Scientist: The target is a group 1 truncated hemoglobin from Colwelliaceae: MFSLKHAEWLVLLSLSVVSCSTQQSLQQNNLYKALGEREGLTTLVDQFIVEIVKDKEIFPYFAKSSVSHFREGFINHMCAISQGPCEYKGDSMIDIHTGMHITEGDFNRVVELLIRAMEHTGISYPVQNRLLARLAPMREEVIKR

The starting minibinder is: QTLKFIKRELKEIYEKAENAKFNDELEEKFESIIEKLNKLIRENDDDDDDDDDDDDDEINSRMVQYILELDSLLDQAQQQ

Folding the sequences together gives this model.
Amino acid sequence: MFSLKHAEWLVLLSLSVVSCSTQQSLQQNNLYKALGEREGLTTLVDQFIVEIVKDKEIFPYFAKSSVSHFREGFINHMCAISQGPCEYKGDSMIDIHTGMHITEGDFNRVVELLIRAMEHTGISYPVQNRLLARLAPMREEVIKR
Amino acid sequence: QTLKFIKRELKEIYEKAENAKFNDELEEKFESIIEKLNKLIRENDDDDDDDDDDDDDEINSRMVQYILELDSLLDQAQQQ
């Protein structure tokens, strides 16, 4: 019984401290870590591709592209904008989208697909909002090109 | 249209695999996924189906997931 007192004390202390520290660690200031680093971004981008393939309005934009090329490029892009240890070396958003005539409606629909992917992969709403805020400036580089 | 896209992606995967150096573990995983994907392609190609939206979406999603797994295995082979 008295050895259980010590175990209860250690368990209560570790649960309290670990829970507080774990909750604070899960709300990382670095967005890349909050997204689960490269593995988490890969999971997110793979689910995003699944959502795109199921969307008949967006899929035609995607269908001409190599999956592996898009996948690697988008992972690296997400890694870079989330302050991960990577450099985006792909073409500019303007150059990629020139001639595609992406409408505001199409852009909004793609954002909805990305949000579905984030929810499907268990990314919290605060982390989703941080990523979307990092993506928001690119709207002008994509639309009406 | 989605099945045509999947077949094109699978052809690209085969081309990359020709130049890949798999260890035994990666090769076994790769061949297992290839068998599963080819089975889905055959089952959906033989019917000349007019689209059943619900079934097509789930089957297409599964085929795309296999493509992504194969792409990951090719990436792992390149890192060796």

Colleague: All structures here, and all verdicts on whether binding rises, falls or holds, are computed rather than measured.

Scientist: What happens with leucine in place of Arg8 and alanine in place of Lys16, in the binder's first helix?

Colleague: That mutant is predicted to bind far worse than the start, which stays the incumbent. Arg8 hydrogen-bonds to the target's backbone at Ala63 and Ser65, and Lys16 to its Ser68. Neither nonpolar replacement can make such bonds or finds another steady contact.

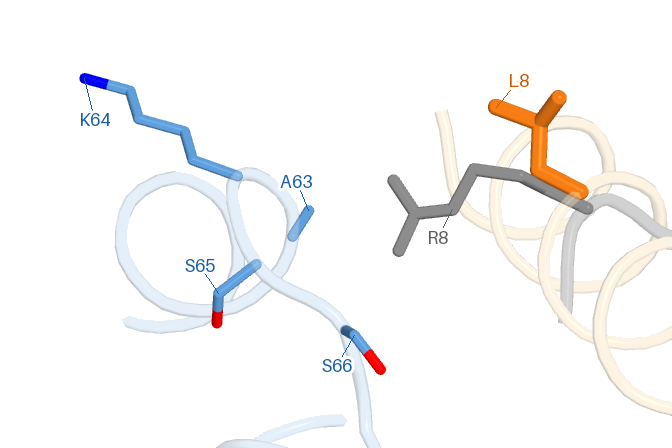
Leucine replacing binder Arg8 near target Ala63 and Ser65, with the old side chain gray, the new one orange and target residues blue. The close-ups each come from a single predicted structure, whose polar contacts are dashed; the text goes by what most predictions agree on, which may be fewer bonds.

Scientist: And threonine in place of Ser61, in the binder's third helix?

Colleague: Predicted affinity is essentially unchanged, so the incumbent stands. Serine only grazes the target's Val50 and Lys54. Threonine, with its extra methyl, rests against that valine to no evident benefit.

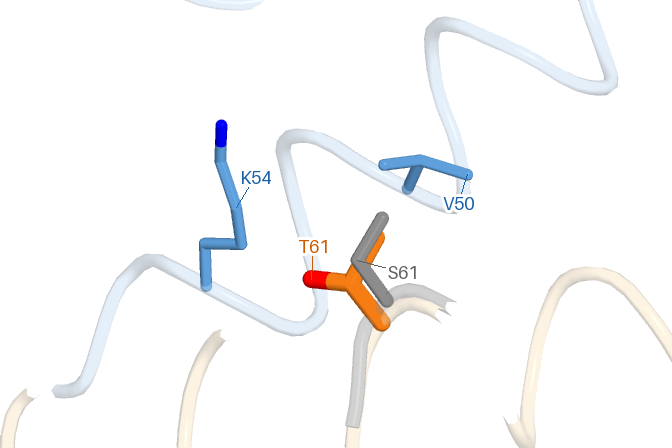
Threonine replacing binder Ser61, with target Val50 and Lys54.

Scientist: What about leucine in place of Lys16, with phenylalanine in place of third-helix Ile67?

Colleague: The pair is predicted to weaken binding greatly. Phenylalanine leans on the target's Val67, which isoleucine only brushes, but leucine gives up the hydrogen bond to its Ser68. Losing the lysine is a possible cause, though neither swap is isolated.

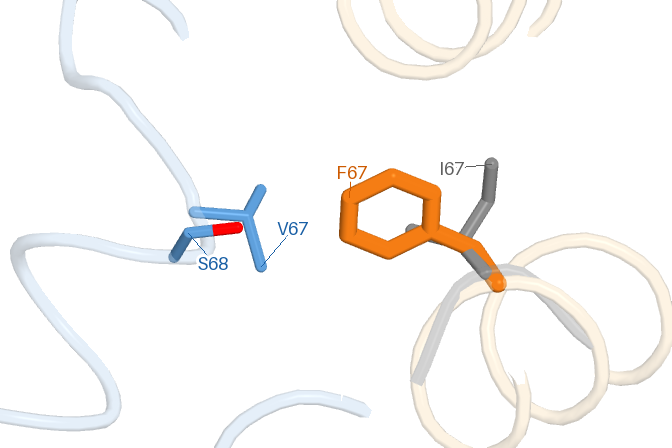
Phenylalanine replacing binder Ile67, with target Val67 and Ser68.

Scientist: Alanine in place of Ser61, and isoleucine in place of Leu68, both in the third helix?

Colleague: This mutant is predicted to bind better and becomes the incumbent. Alanine settles against the target's Lys54. Isoleucine keeps leucine's contacts with the target's Asp46 and Ile49 and adds its Arg71, while binder Ile67 now meets target Val67. Closer packing may explain the gain, but the credit belongs to the pair.

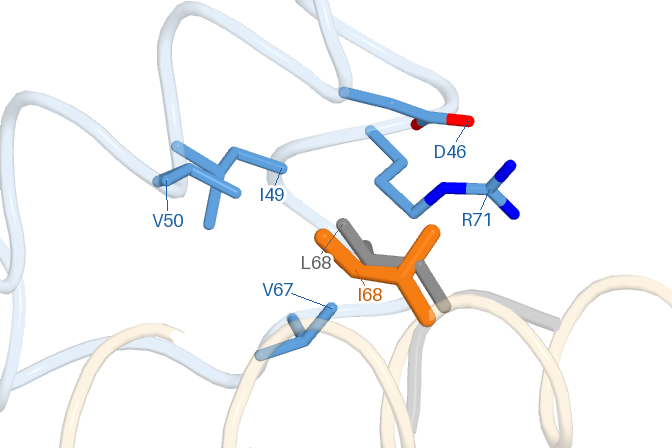
Isoleucine replacing binder Leu68, with target Asp46, Ile49 and Arg71.

Scientist: How does it take tyrosine in place of third-helix Asp53, plus tryptophan in place of Ile67?

Colleague: Predicted affinity is far lower, and the binder cannot be placed reliably. Asp53 has no lasting target contact, whereas Ile67 lies against the target's Val67. Tryptophan may be too bulky there, but there are no trustworthy new contacts to check.

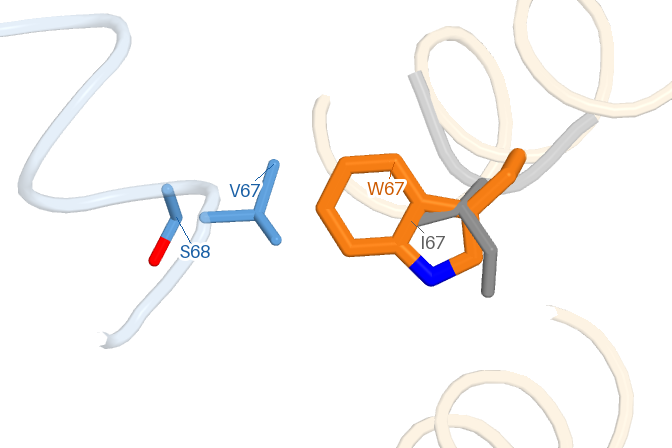
Tryptophan replacing binder Ile67, with target Val67 and Ser68.

Scientist: In the first helix, leucine in place of Phe5 and tyrosine in place of Glu9?

Colleague: Those swaps are predicted to diminish binding sharply. Leucine still touches the target's Phe59, Ala63 and Val67 but misses its Phe62. Tyrosine lies against target Val67 and Ser68 without glutamate's hydrogen bond to that valine's backbone. Either loss could matter.

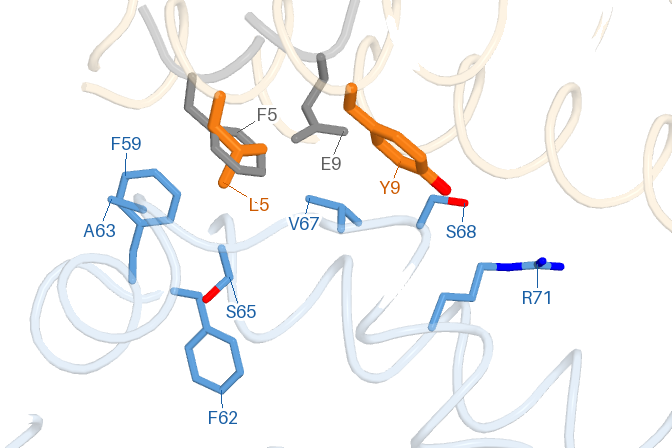
Leucine and tyrosine replacing binder Phe5 and Glu9, with target Phe59, Phe62, Val67 and Ser68.

Scientist: Glutamate in place of Asp53, alone?

Colleague: Predicted binding holds level, and the incumbent remains. The swap preserves the charge, and a backbone hydrogen bond to the target's Lys56 appears without apparent benefit.

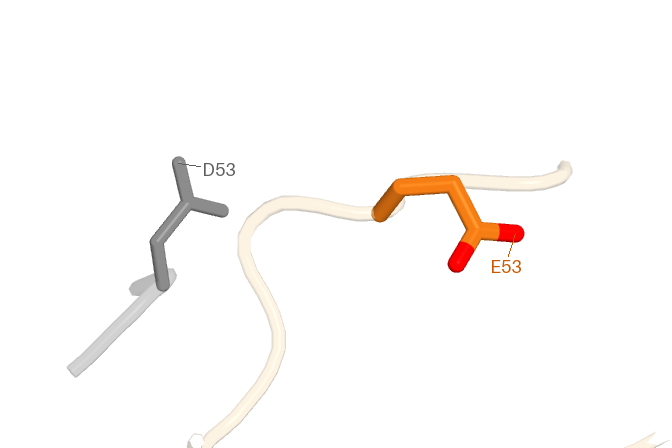
Glutamate replacing binder Asp53, with the old binder laid onto the new pose and no target residue near enough to draw.

Scientist: Suppose leucine goes in place of both Asp57 and Glu58, in the third helix.

Colleague: The mutant is predicted to bind worse. Asp57 forms a salt bridge with the target's Lys56, and Glu58 with its Lys54. Leu57 still touches both lysines, but Leu58 loses contact, and neither offers a charge. This positive patch seems to prefer an acidic partner.

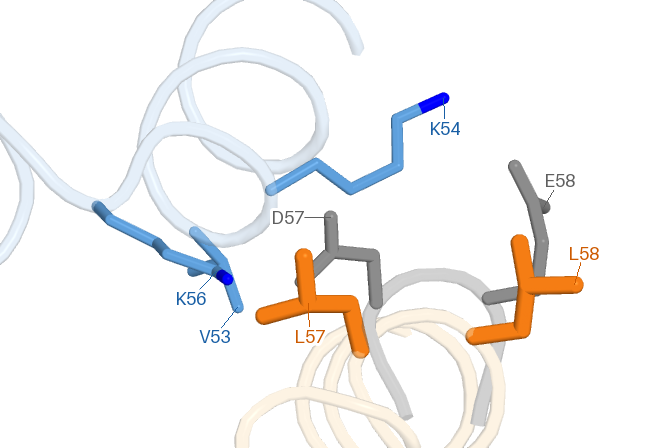
Leucines replacing binder Asp57 and Glu58, with target Lys54 and Lys56.

Scientist: And lysine in place of Glu9, with aspartate in place of first-helix Glu12?

Colleague: Predicted affinity is much lower, with no dependable arrangement of the complex. In the incumbent, Glu9 hydrogen-bonds to the target's Val67 backbone and Glu12 skims its Ser66. Reversing one charge and shortening the neighboring side chain might disrupt the fit to that stretch.

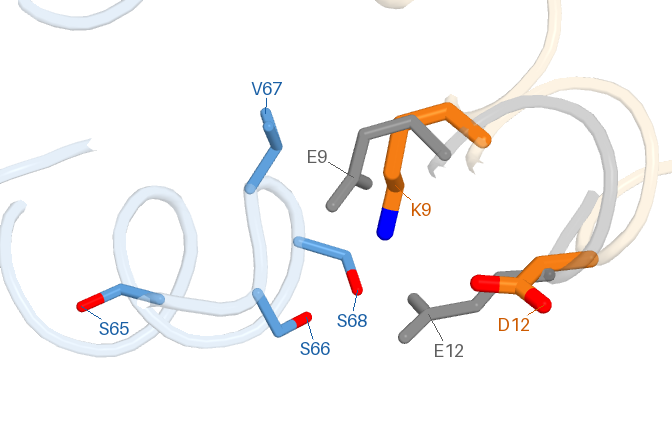
Lysine and aspartate replacing binder Glu9 and Glu12, with target Ser66 and Val67.

Scientist: Methionine in place of Phe5, with lysine in place of third-helix Asn60?

Colleague: Together they are predicted to weaken binding substantially. Methionine keeps the target's Phe59 and Val67 but loses its Phe62 and Ala63, while position 60 hardly reaches target Val53 either way. I suspect a flexible chain fills this hydrophobic patch less well than a ring.

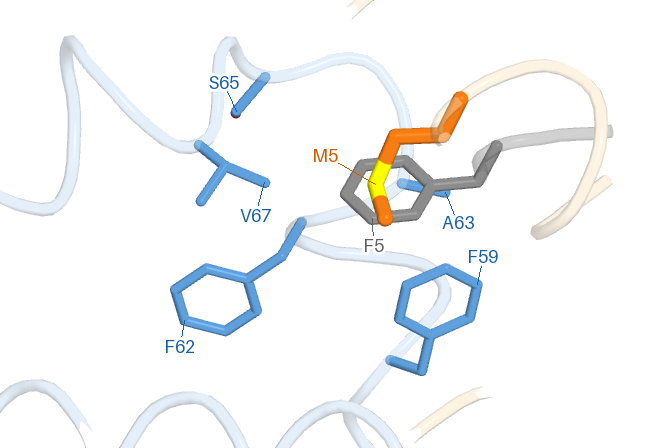
Methionine replacing binder Phe5, with target Phe59, Phe62, Ala63 and Val67.

Scientist: What does asparagine in place of Glu9 do?

Colleague: It is predicted to strengthen binding, and this mutant is the new incumbent. Asparagine retains the packing and backbone hydrogen bond at the target's Val67 while letting go of its Ser66, which binder Glu12 now hydrogen-bonds. Binder Arg8 also gains contact with target Lys64. A shorter, neutral amide may let its neighbors sit better.

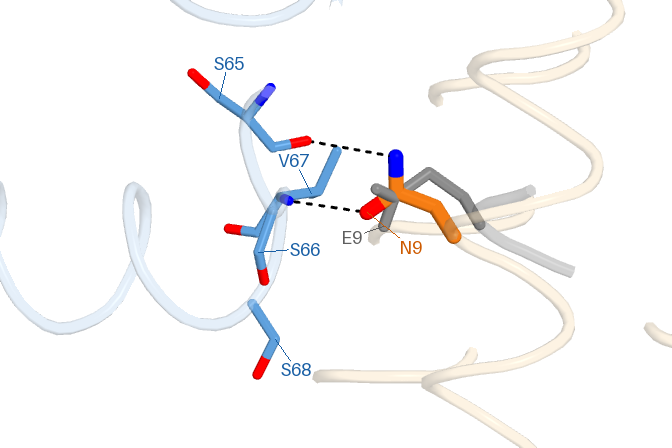
Asparagine replacing binder Glu9, with target Ser66 and Val67.

Scientist: From there, threonine in place of Asp57 and methionine in place of Ile68?

Colleague: Predicted affinity is about the same, so neither is kept. Threonine still touches the target's Lys54, and methionine its Asp46, Ile49 and Arg71. That arginine trades a salt bridge with binder Asp75 for a hydrogen bond with binder Ser72.

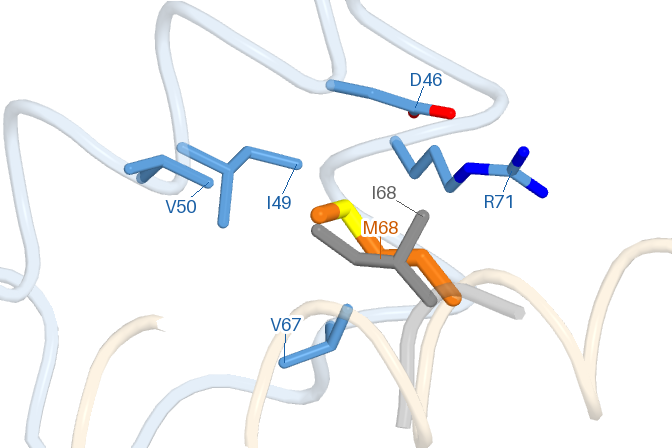
Methionine replacing binder Ile68, with target Asp46, Ile49 and Arg71.

Scientist: Methionine in place of Gln1, at the binder's tip, and glycine in place of third-helix Asp71?

Colleague: This combination is predicted to diminish binding. Methionine drops glutamine's contacts with the target's Phe59 and Ala63. Glycine forfeits aspartate's hydrogen bond to target Ser68 and salt bridge with target Arg71, and may also loosen the helix.

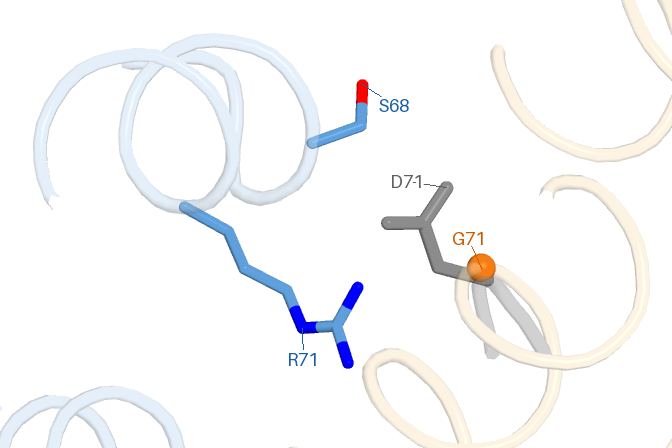
Glycine replacing binder Asp71, with target Ser68 and Arg71.

Scientist: Alanine in place of second-helix Ile33, with glutamate in place of Asp57?

Colleague: Binding is predicted to stay much as it is. Position 33 makes no steady target contact either way. Glutamate keeps the charge but only glances off the target's Lys54, so aspartate's packing there looks dispensable.

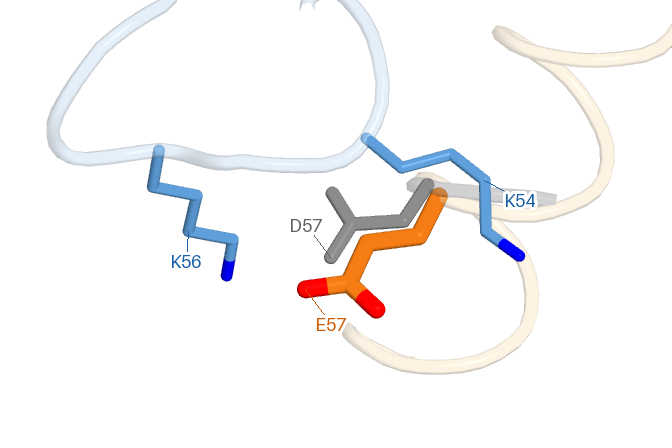
Glutamate replacing binder Asp57, with target Lys54 and Lys56.

Scientist: How about methionine in place of Arg8, and leucine back in place of Ile68?

Colleague: The mutant is predicted to bind about as well as the incumbent, which stays. Methionine loses arginine's backbone hydrogen bonds but lies along the target's Lys64 and Ser65. Leucine keeps target Asp46 and Ile49 and loses its Arg71. Packing can apparently stand in for hydrogen bonding at position 8, which the earlier Leu8 does not manage.

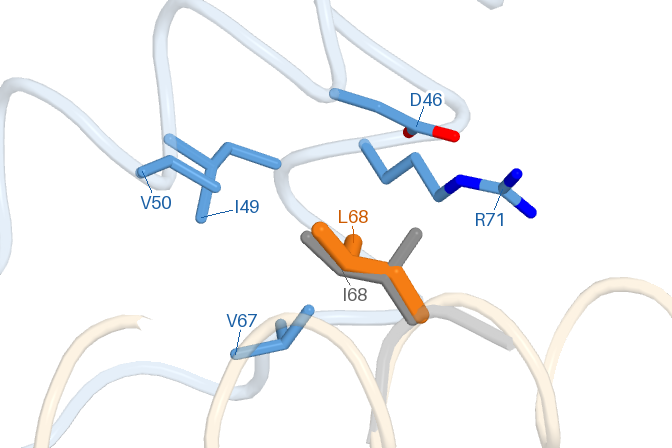
Leucine replacing binder Ile68, with target Asp46, Ile49 and Arg71.

Scientist: Tyrosine in place of Phe5, with threonine in place of Asp57?

Colleague: Predicted affinity hardly moves, and the incumbent holds. Tyrosine preserves the ring's contacts with the target's Phe59, Ala63 and Val67, adding a hydrogen bond to its Ser65. Threonine again rests on target Lys54. Keeping an aromatic ring seems sufficient.

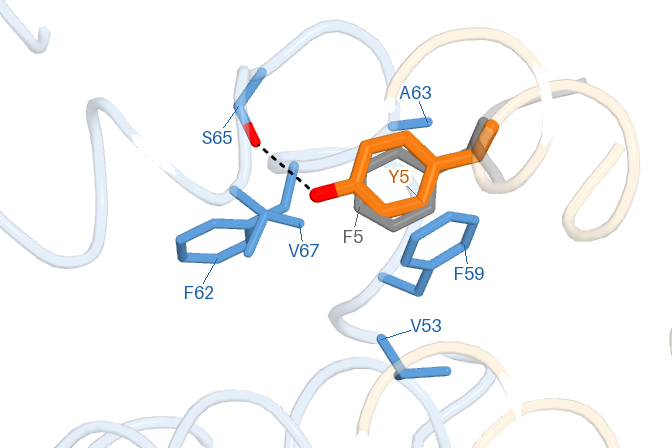
Tyrosine replacing binder Phe5, with target Phe59, Ala63, Ser65 and Val67.

Scientist: And tyrosine in place of Phe5, with asparagine in place of Asp71?

Colleague: That mutant is predicted to bind far worse. Tyrosine makes the same contacts as before. Asparagine still touches the target's Ser68 but loses both the hydrogen bond to it and the salt bridge with target Arg71. Since tyrosine is tolerated in the previous pairing, the missing charge is the likelier cause.

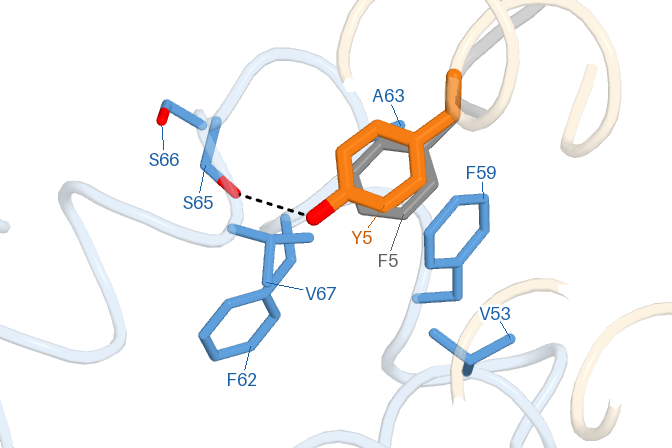
Tyrosine replacing binder Phe5, with target Phe59, Ala63, Ser65 and Val67.

Scientist: Which design comes out best overall?

Colleague: The incumbent carrying Asn9, Ala61 and Ile68, which has a confidently modelled interface and is predicted to bind far better than the start: QTLKFIKRNLKEIYEKAENAKFNDELEEKFESIIEKLNKLIRENDDDDDDDDDDDDDEINARMVQYIIELDSLLDQAQQQ

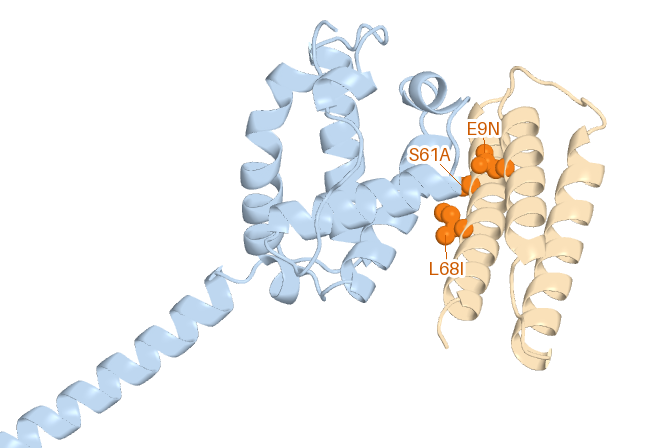
The final complex, with the target pale blue, the binder pale orange and side chains differing from the start as orange spheres.

Scientist: So what does this target want from a binder?

Colleague: In the first helix, the predictions favor an aromatic ring at position 5 against the target's Phe59, Ala63 and Val67, and asparagine at 9, bonded to that valine's backbone. Position 8 accepts arginine or methionine, and lysine at 16 appears worth keeping for target Ser68.

In the third helix, they favor aspartate at 71 facing target Arg71, an acid at 58 facing target Lys54, and alanine at 61 paired with isoleucine at 68, though leucine or methionine can serve at 68. Position 57 is fairly permissive.

They discourage aromatic bulk at 67, leucine or methionine at 5, tyrosine or lysine at 9, and removing the charge at 16, 58 or 71. Those warnings all come from paired swaps, so the blame on any single position is an inference.